# Antibody Fv variants against Bacillus subtilis YrkI

The binder, an antibody Fv, covered a largely helical surface of the putative sulfur carrier protein YrkI from Bacillus subtilis, where a hydrophobic patch was bordered by basic and acidic side chains.

Target sequence: MKSDKVLDAKGLACPMPIVRTKKAMNELESGQILEVHATDKGAKNDLTAWSKSGGHDLLEQTDEGDILKFWIQKG

Starting design: VH: QVQLVQSGAEVKKPGSSVKVSCKASGYQNEFNIASWVRQAPGQGLEWMGRILPLTDHINYAQKFQGRVTITADKSTSTAYMELSSLRSEDTAVYYCAREEYYDSDDYLDVYWGQGTTVTVSS VL: QSVLTQPPSASGTPGQRVTISCSGSSSKFRIPDVNWYQQLPGTAPKLLIYDNNNRPRGVPDRFSGSKSGTSASLAISGLQSEDEADYYCAAWDFRLEEVVFGGGIKLTVL

Here is the predicted structure of the unmutated complex.
Amino acid sequence: MKSDKVLDAKGLACPMPIVRTKKAMNELESGQILEVHATDKGAKNDLTAWSKSGGHDLLEQTDEGDILKFWIQKG
Amino acid sequence: QVQLVQSGAEVKKPGSSVKVSCKASGYQNEFNIASWVRQAPGQGLEWMGRILPLTDHINYAQKFQGRVTITADKSTSTAYMELSSLRSEDTAVYYCAREEYYDSDDYLDVYWGQGTTVTVSS
Amino acid sequence: QSVLTQPPSASGTPGQRVTISCSGSSSKFRIPDVNWYQQLPGTAPKLLIYDNNNRPRGVPDRFSGSKSGTSASLAISGLQSEDEADYYCAAWDFRLEEVVFGGGIKLTVL
Repeated sequence: MKSDKVLDAKGLACPMPIVRTKKAMNELESGQILEVHATDKGAKNDLTAWSKSGGHDLLEQTDEGDILKFWIQKG
Repeated sequence: QVQLVQSGAEVKKPGSSVKVSCKASGYQNEFNIASWVRQAPGQGLEWMGRILPLTDHINYAQKFQGRVTITADKSTSTAYMELSSLRSEDTAVYYCAREEYYDSDDYLDVYWGQGTTVTVSS
Repeated sequence: QSVLTQPPSASGTPGQRVTISCSGSSSKFRIPDVNWYQQLPGTAPKLLIYDNNNRPRGVPDRFSGSKSGTSASLAISGLQSEDEADYYCAAWDFRLEEVVFGGGIKLTVL
């Protein structure tokens, strides 16, 4: 999936993937897509919940070996 | 700037349960994690579990899975740890910690409660 | 299966530099990022170092941390008598999704 920015959050434990995602999302305009890469299994729950409560849209999530990828559209 | 106050010491019989509270006062950021660590007399630190209240994300140490329940009440800024089926080896000081993660400088502060002594004896 | 191994004790004299180690269960596996905690007798632990080498606010710069592949180190320069304490390393186990503490090391200041 196409993205406007890629955030590398691999090797970071909860809650750092969502901390970094919020910081990166603040640099984007509404409608732009942030691609997040993580290795902490808990990031799936955290980014899903954070996106929903924050008014963003999680467009796609894939598991590519040990790497979780997320495409989140800024609301 | 976060201050943590835990509930008082408890004496319990084997087979019973204990629920320890940890009330935070002061400013807490949205990424705070409430963690529970115990220390048996003369022993090292043992992590029990944690909760991220923002997303209700909970992790338990495998050793305590099935016996520990960690919850948080956001309206009172209070975290709880309940340990069931107590045994004499659960005699320990139980600490709560609040891990405050900041996005502005990517840094961490950890605040600790005073500890709650739980004694399990027949 | 993450295990963090620390020697049980260490010692130094006032003014000297002491290095305290923390290693993974296997020398061929990289350890995760490490936090360090100080515990003075009869008190709650205190965070000294997070993510290998970062100091929280209020921790003196004579405390420093490093990580090299399979091990992490805490260095204390200008050793003081009040540094006599137990020191713990800790890391997140990404497989088990839990924190692992090292066994702790008692530092004696002679």

All structures and outcomes below were predicted computationally, and none was verified by experiment. Binder residues are marked HC (heavy chain) or LC (light chain) and numbered sequentially along each chain; unmarked residues belong to the target.

At the start, CDR-H1 lay over Pro15, Ile18 and Val19 and reached Lys22. CDR-H2 spanned Cys14 and Asp46, CDR-H3 met Met16, and CDR-L3 covered the loop around Ala13.

## HC D103A and LC F94L

HC Asp103 grazed Val19, Lys22 and Lys23, while LC Phe94 rested against Gly11, Leu12, Ala13 and Asp40. Replacing both left predicted binding essentially unchanged, and the start remained the working design. HC Ala103 stayed peripheral and LC Leu94 kept only Gly11, suggesting that the ring's wider contacts were dispensable.

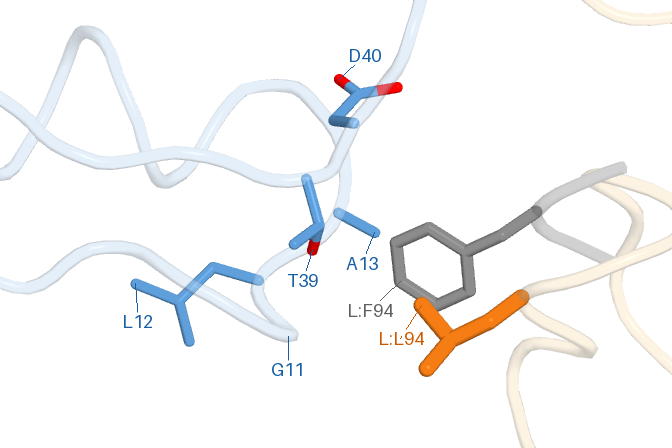
LC F94L near Gly11, Ala13 and Asp40, with the old side chain gray, the new one orange and target residues blue. The close-ups each come from a single predicted structure, whose polar contacts are dashed; the description keeps to bonds found in a majority of the models.

## HC I33L and HC H57R

HC Ile33 touched Cys14 and Pro15; HC His57 lay against Cys14 and Gly42 and hydrogen-bonded to Asp46. The mutant was probably inferior by the score and was set aside. HC Leu33 kept the same partners, and HC Arg57 formed salt bridges with Asp40 and Asp46. However, HC Arg50 and HC Leu52 lost their packing against Cys14, which may have outweighed the new charge pairs.

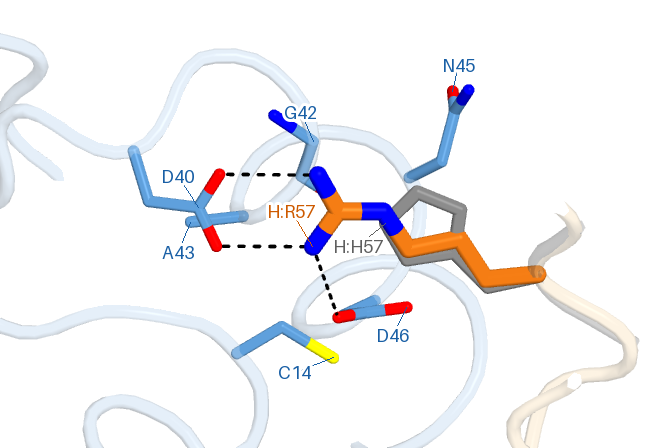
HC H57R beside Cys14, Asp40 and Asp46.

## HC D103A

The CDR-H3 aspartate that skimmed Val19, Lys22 and Lys23 was next replaced alone. Predicted binding was about the same, so the working design stood. The alanine made only glancing contact, consistent with a carboxylate that had contributed little here.

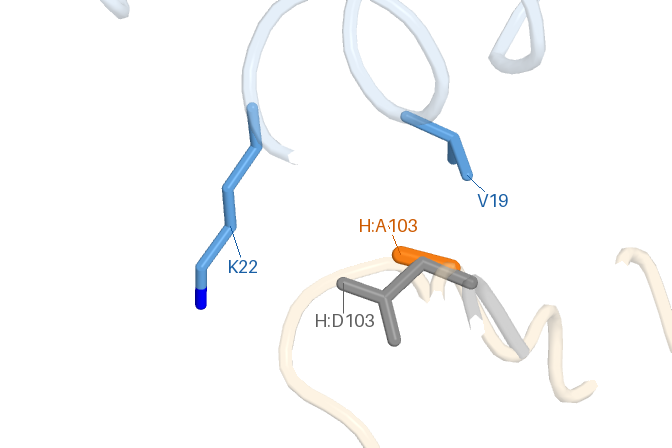
HC D103A near Val19 and Lys22.

## LC F94L

This edit exchanged the CDR-L3 ring lying on Gly11, Leu12, Ala13 and Asp40 for a smaller aliphatic group. Predicted binding improved slightly, and the mutant became the working design. LC Leu94 touched only Gly11, but HC Phe31 gained Pro15, HC Asp103 gained Lys22 and HC Asp106 gained Arg20. Less bulk may have let the heavy chain settle differently, although no benefit had appeared when HC D103A accompanied the edit.

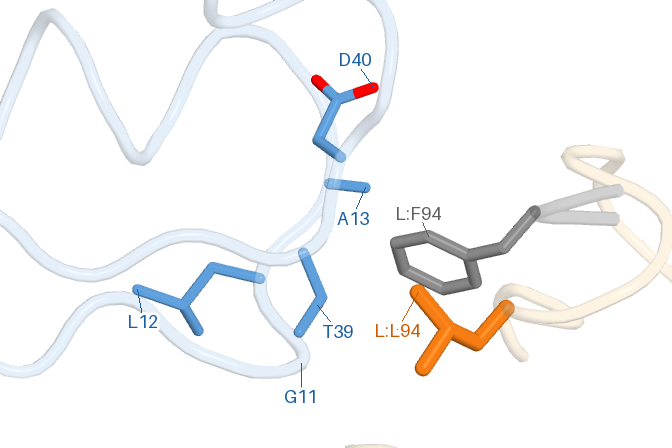
LC F94L beside Gly11, Leu12, Ala13 and Asp40.

## HC H57N and LC F29N

Asparagine replaced both HC His57, which contacted Cys14, Gly42 and Asp46, and LC Phe29, which in the working design touched Thr39, Asp66 and Ile67. The pair reduced predicted binding. HC Asn57 retained its neighbours and added a hydrogen bond to Asp40, whereas LC Asn29 had no lasting contact. Loss of the CDR-L1 packing, or of the salt bridge from HC Asp106 to Arg20, could account for the decline.

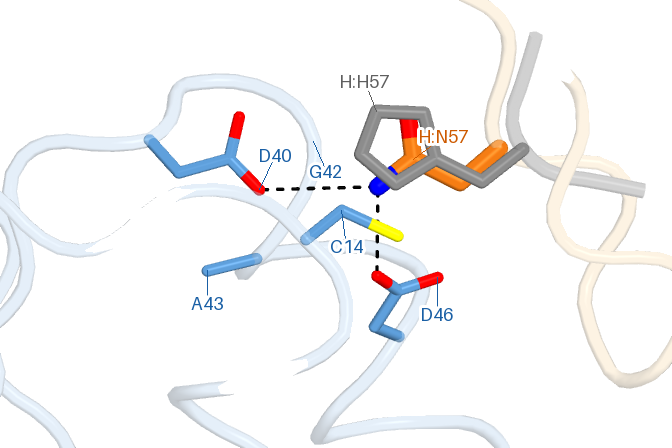
HC H57N among Cys14, Asp40, Gly42 and Asp46.

## HC E30M and HC F31E

In CDR-H1, HC Glu30 paired with Lys22, and HC Phe31 covered Pro15, Ile18, Val19 and Lys22. By the score, this mutant was far inferior. HC Met30 found no stable partner, while HC Glu31 took over the salt bridge and hydrogen-bonded to Trp50. Moving the charge evidently could not compensate for uncovering the hydrophobic patch.

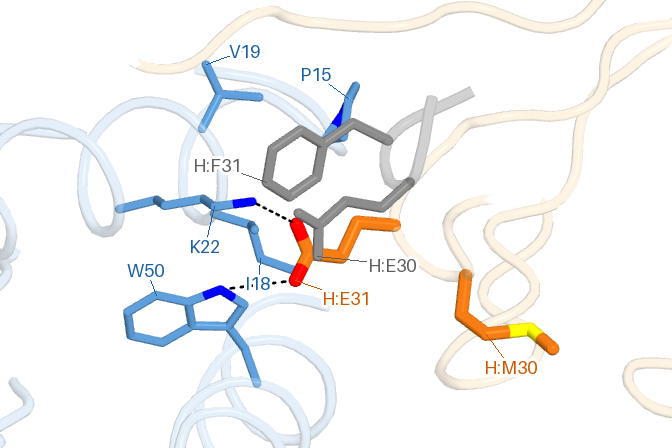
HC E30M and HC F31E near Ile18, Val19, Lys22 and Trp50.

## HC T55S and HC L108K

HC Thr55 in CDR-H2 hydrogen-bonded to Asp46, whereas HC Leu108 in CDR-H3 had no persistent target contact. Predicted binding improved, and both edits entered the working design. HC Ser55 preserved the bond and also touched Asn45; nearby, HC Leu52 reached Asp46 and HC Leu54 reached Trp50. Removing a methyl group may have eased the loop against the helix, though an indirect effect of HC Lys108, still off the interface, could not be excluded.

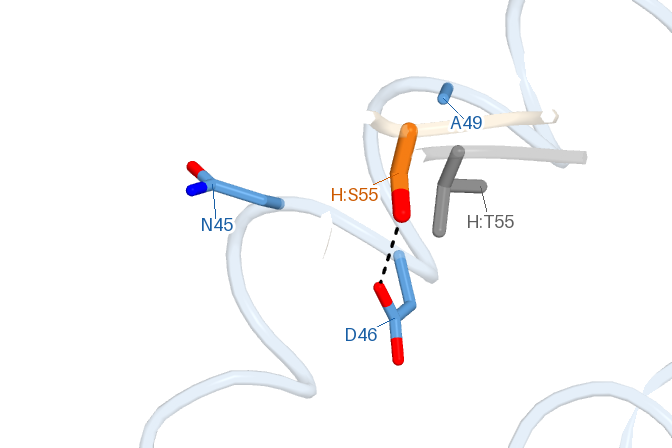
HC T55S beside Asn45, Asp46 and Ala49.

## HC F31Y and HC L52V

These edits added a hydroxyl to HC Phe31, on the hydrophobic patch, and shortened HC Leu52, which touched Cys14 and Asp46. Predicted binding fell sharply. HC Tyr31 hydrogen-bonded to Lys22 but gave up Pro15 and Val19, and HC Val52 scarcely reached its partners. Poorer packing was a likely cause, compounded by loss of the HC Glu30 salt bridge and the HC Arg50 hydrogen bond to the Cys14 backbone.

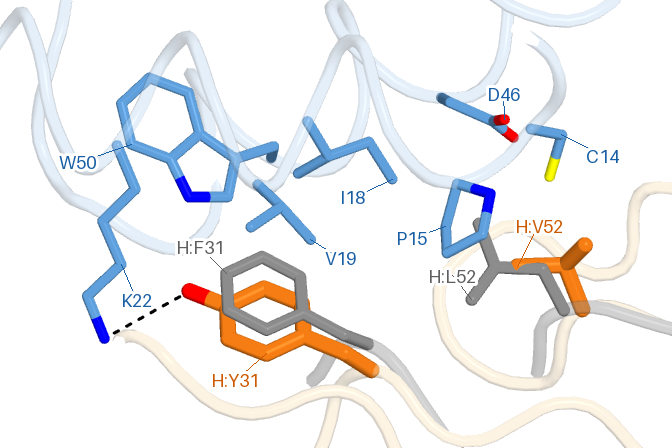
HC F31Y and HC L52V with Cys14, Ile18, Lys22 and Asp46.

## HC E30W and HC L52Y

Aromatic residues replaced HC Glu30, which met Lys22 and Trp50, and HC Leu52, on Cys14 and Asp46. The result was markedly inferior by the score. HC Trp30 touched Trp50 but could form no salt bridge, while HC Tyr52 extended to Ile18. The missing charge pair, crowding by the tyrosine, or both may have been responsible.

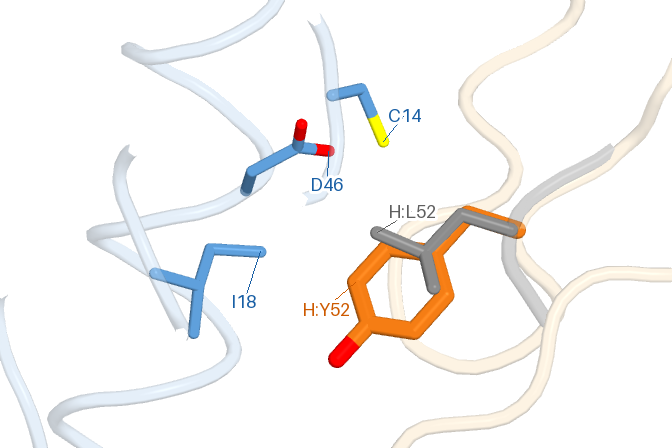
HC L52Y near Cys14, Ile18 and Asp46.

## HC F31V and HC H57N

Both HC Phe31, on the hydrophobic patch, and HC His57, against Cys14, Gly42 and Asp46, were made smaller. Predicted binding was reduced. HC Val31 reached only Pro15 and HC Asn57 only Asp46, suggesting that both sites were underfilled.

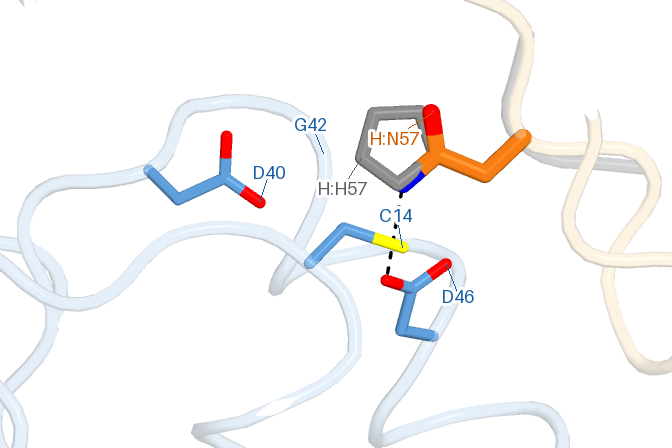
HC H57N beside Cys14, Gly42 and Asp46.

## HC H57R

Here the sole edit placed arginine where HC His57 had touched Cys14 and Gly42 and bonded to Asp46. A large reduction in predicted binding followed. HC Arg57 again formed salt bridges with Asp40 and Asp46, but HC Arg50 lost its bond to the Cys14 backbone. The long side chain probably disturbed its neighbours despite complementing the target's charge.

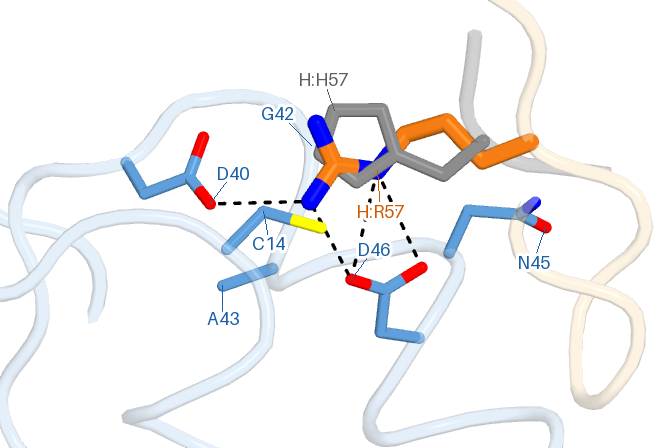
HC H57R with Cys14, Asp40, Gly42 and Asp46.

## HC F31I and HC Y101F

HC Phe31 contacted Pro15, Ile18, Val19 and Lys22, and HC Tyr101 in CDR-H3 lay on Pro15 and Met16. The mutant was comparable by the score and was not adopted. HC Ile31 kept all but Lys22, and HC Phe101 added Val19. Preserved hydrophobic coverage may explain the tolerance, even though the HC Glu30 salt bridge was lost.

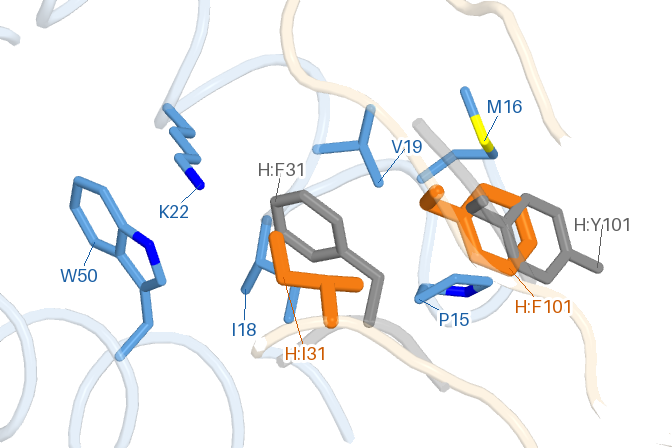
HC F31I and HC Y101F near Pro15, Met16, Ile18 and Val19.

## HC I33L and HC S55T

HC Ile33, now touching only Pro15, became leucine, and HC Ser55, on Asn45 and Asp46, reverted to threonine. Together they reduced predicted binding. HC Leu33 added Cys14, and HC Thr55 traded Asn45 for Ala49. The contacts of HC Leu52 with Asp46 and HC Leu54 with Trp50 disappeared, consistent with serine seating the loop better, although neither edit was isolated.

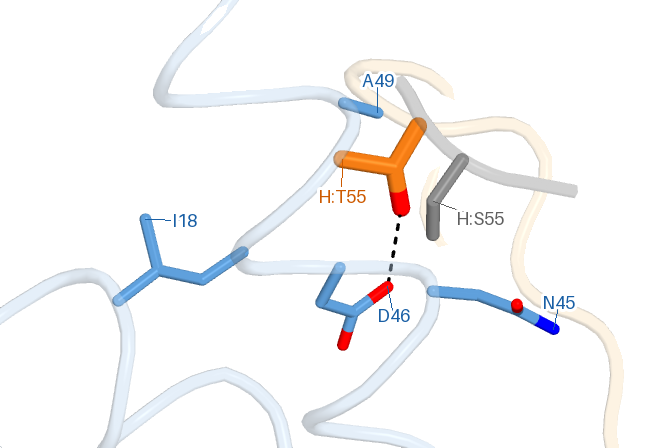
HC S55T near Asn45, Asp46 and Ala49.

## HC D103A and HC D109N

Two CDR-H3 acids were neutralized: HC Asp103, by now salt-bridged to Lys22, and HC Asp109, which had no regular target partner. Slightly superior by the score, this mutant became the working design. HC Ala103 lay against Lys22 and Lys23, and HC Asn109 remained out of contact. The contacts did not readily explain the gain, and HC D103A alone had earlier been neutral.

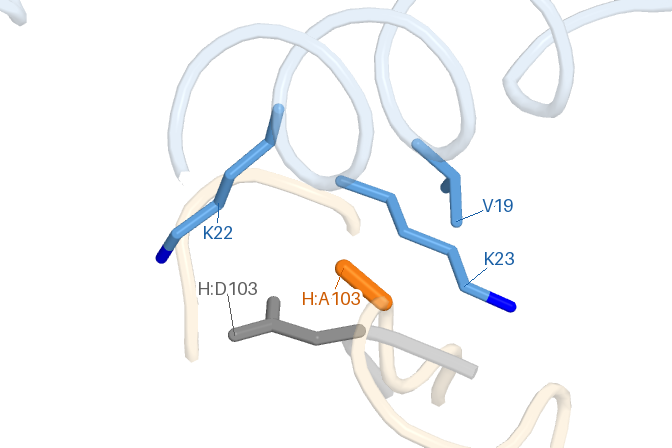
HC D103A beside Val19, Lys22 and Lys23.

## HC F31M and HC I33Y

Before these edits, HC Phe31 covered Ile18, Val19 and Lys22, and HC Ile33 touched Pro15. Predicted binding was greatly reduced. HC Met31 added Trp50 and HC Tyr33 added Cys14, but HC Arg50 lost its packing and hydrogen bond at Cys14, and the HC Glu30 salt bridge broke. The bulky tyrosine may have displaced HC Arg50, though the methionine could also have contributed.

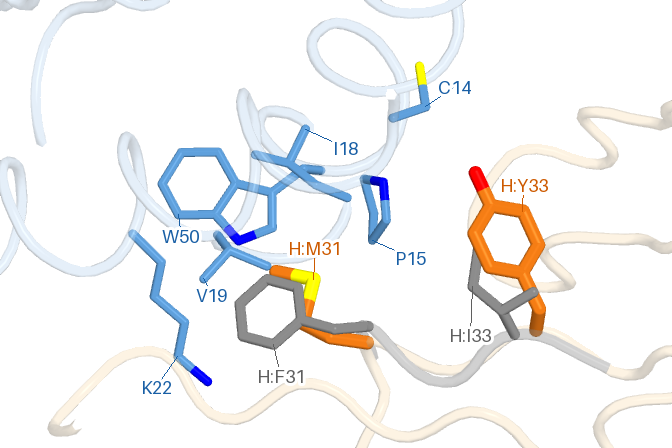
HC F31M and HC I33Y with Cys14, Pro15, Ile18 and Trp50.

## HC L52F and HC A103D

HC Leu52, on Cys14 and Asp46, was enlarged, and HC Ala103, on Lys22 and Lys23, returned to aspartate. The mutant proved far inferior by the score. HC Phe52 added Pro15 and Ile18 and HC Asp103 regained its salt bridge, while HC Tyr101 lost Val19. Because exchanges at HC position 103 had mattered little before, crowding by the ring was the likelier cause.

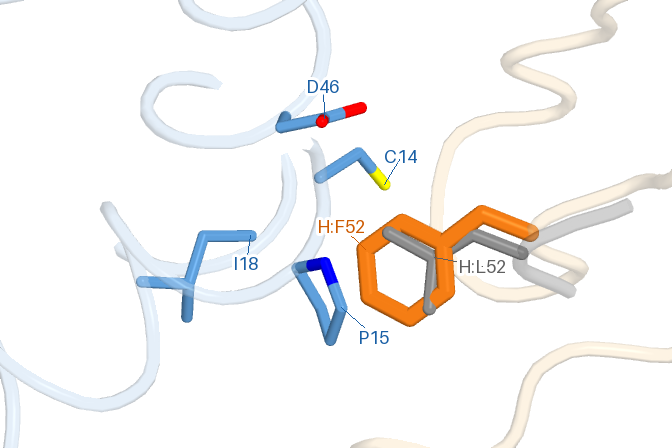
HC L52F among Cys14, Pro15, Ile18 and Asp46.

## LC F94L with HC T55S, D103A, L108K and D109N

The highest-ranked design carried these five edits, and its predicted binding was greatly improved over the start, with a confidently modelled interface.

Final design: VH: QVQLVQSGAEVKKPGSSVKVSCKASGYQNEFNIASWVRQAPGQGLEWMGRILPLSDHINYAQKFQGRVTITADKSTSTAYMELSSLRSEDTAVYYCAREEYYASDDYKNVYWGQGTTVTVSS VL: QSVLTQPPSASGTPGQRVTISCSGSSSKFRIPDVNWYQQLPGTAPKLLIYDNNNRPRGVPDRFSGSKSGTSASLAISGLQSEDEADYYCAAWDLRLEEVVFGGGIKLTVL

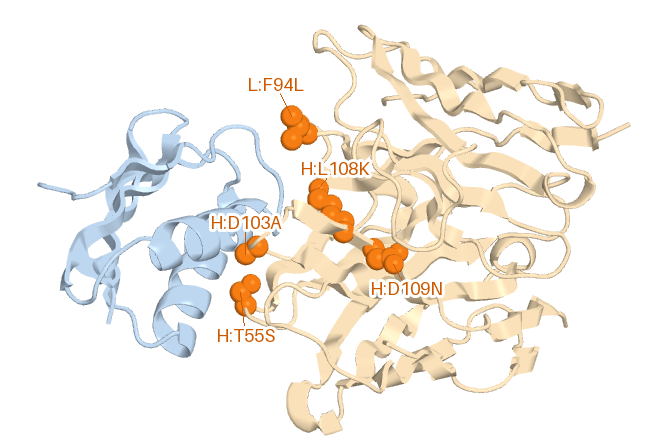
The whole final complex, with the target pale blue, the binder pale orange and side chains that differ from the start as orange spheres.

The predictions favored hydrophobic coverage of Pro15, Met16, Ile18 and Val19 by HC Phe31, HC Ile33 and HC Tyr101, with HC Ile31 and HC Phe101 tolerated together. Around Cys14 and Asp46, they favored a medium-sized HC Leu52 and hydrogen bonds from HC Arg50, a small HC Ser55 and a compact HC His57. At the rim, acidic HC Glu30 and HC Asp106 paired with Lys22 and Arg20, HC Leu54 met Trp50, LC Trp92 met Ala13, and leucine sufficed at LC position 94.

The clearest choice to avoid was arginine at HC position 57. With less certainty, since the edits came in pairs, the predictions also disfavored polar or undersized residues at HC position 31, aromatics or valine at HC position 52, leucine or tyrosine at HC position 33, and hydrophobic replacements for HC Glu30. Overall, they favored side chains that fitted without disturbing their neighbours over larger ones that simply added contacts.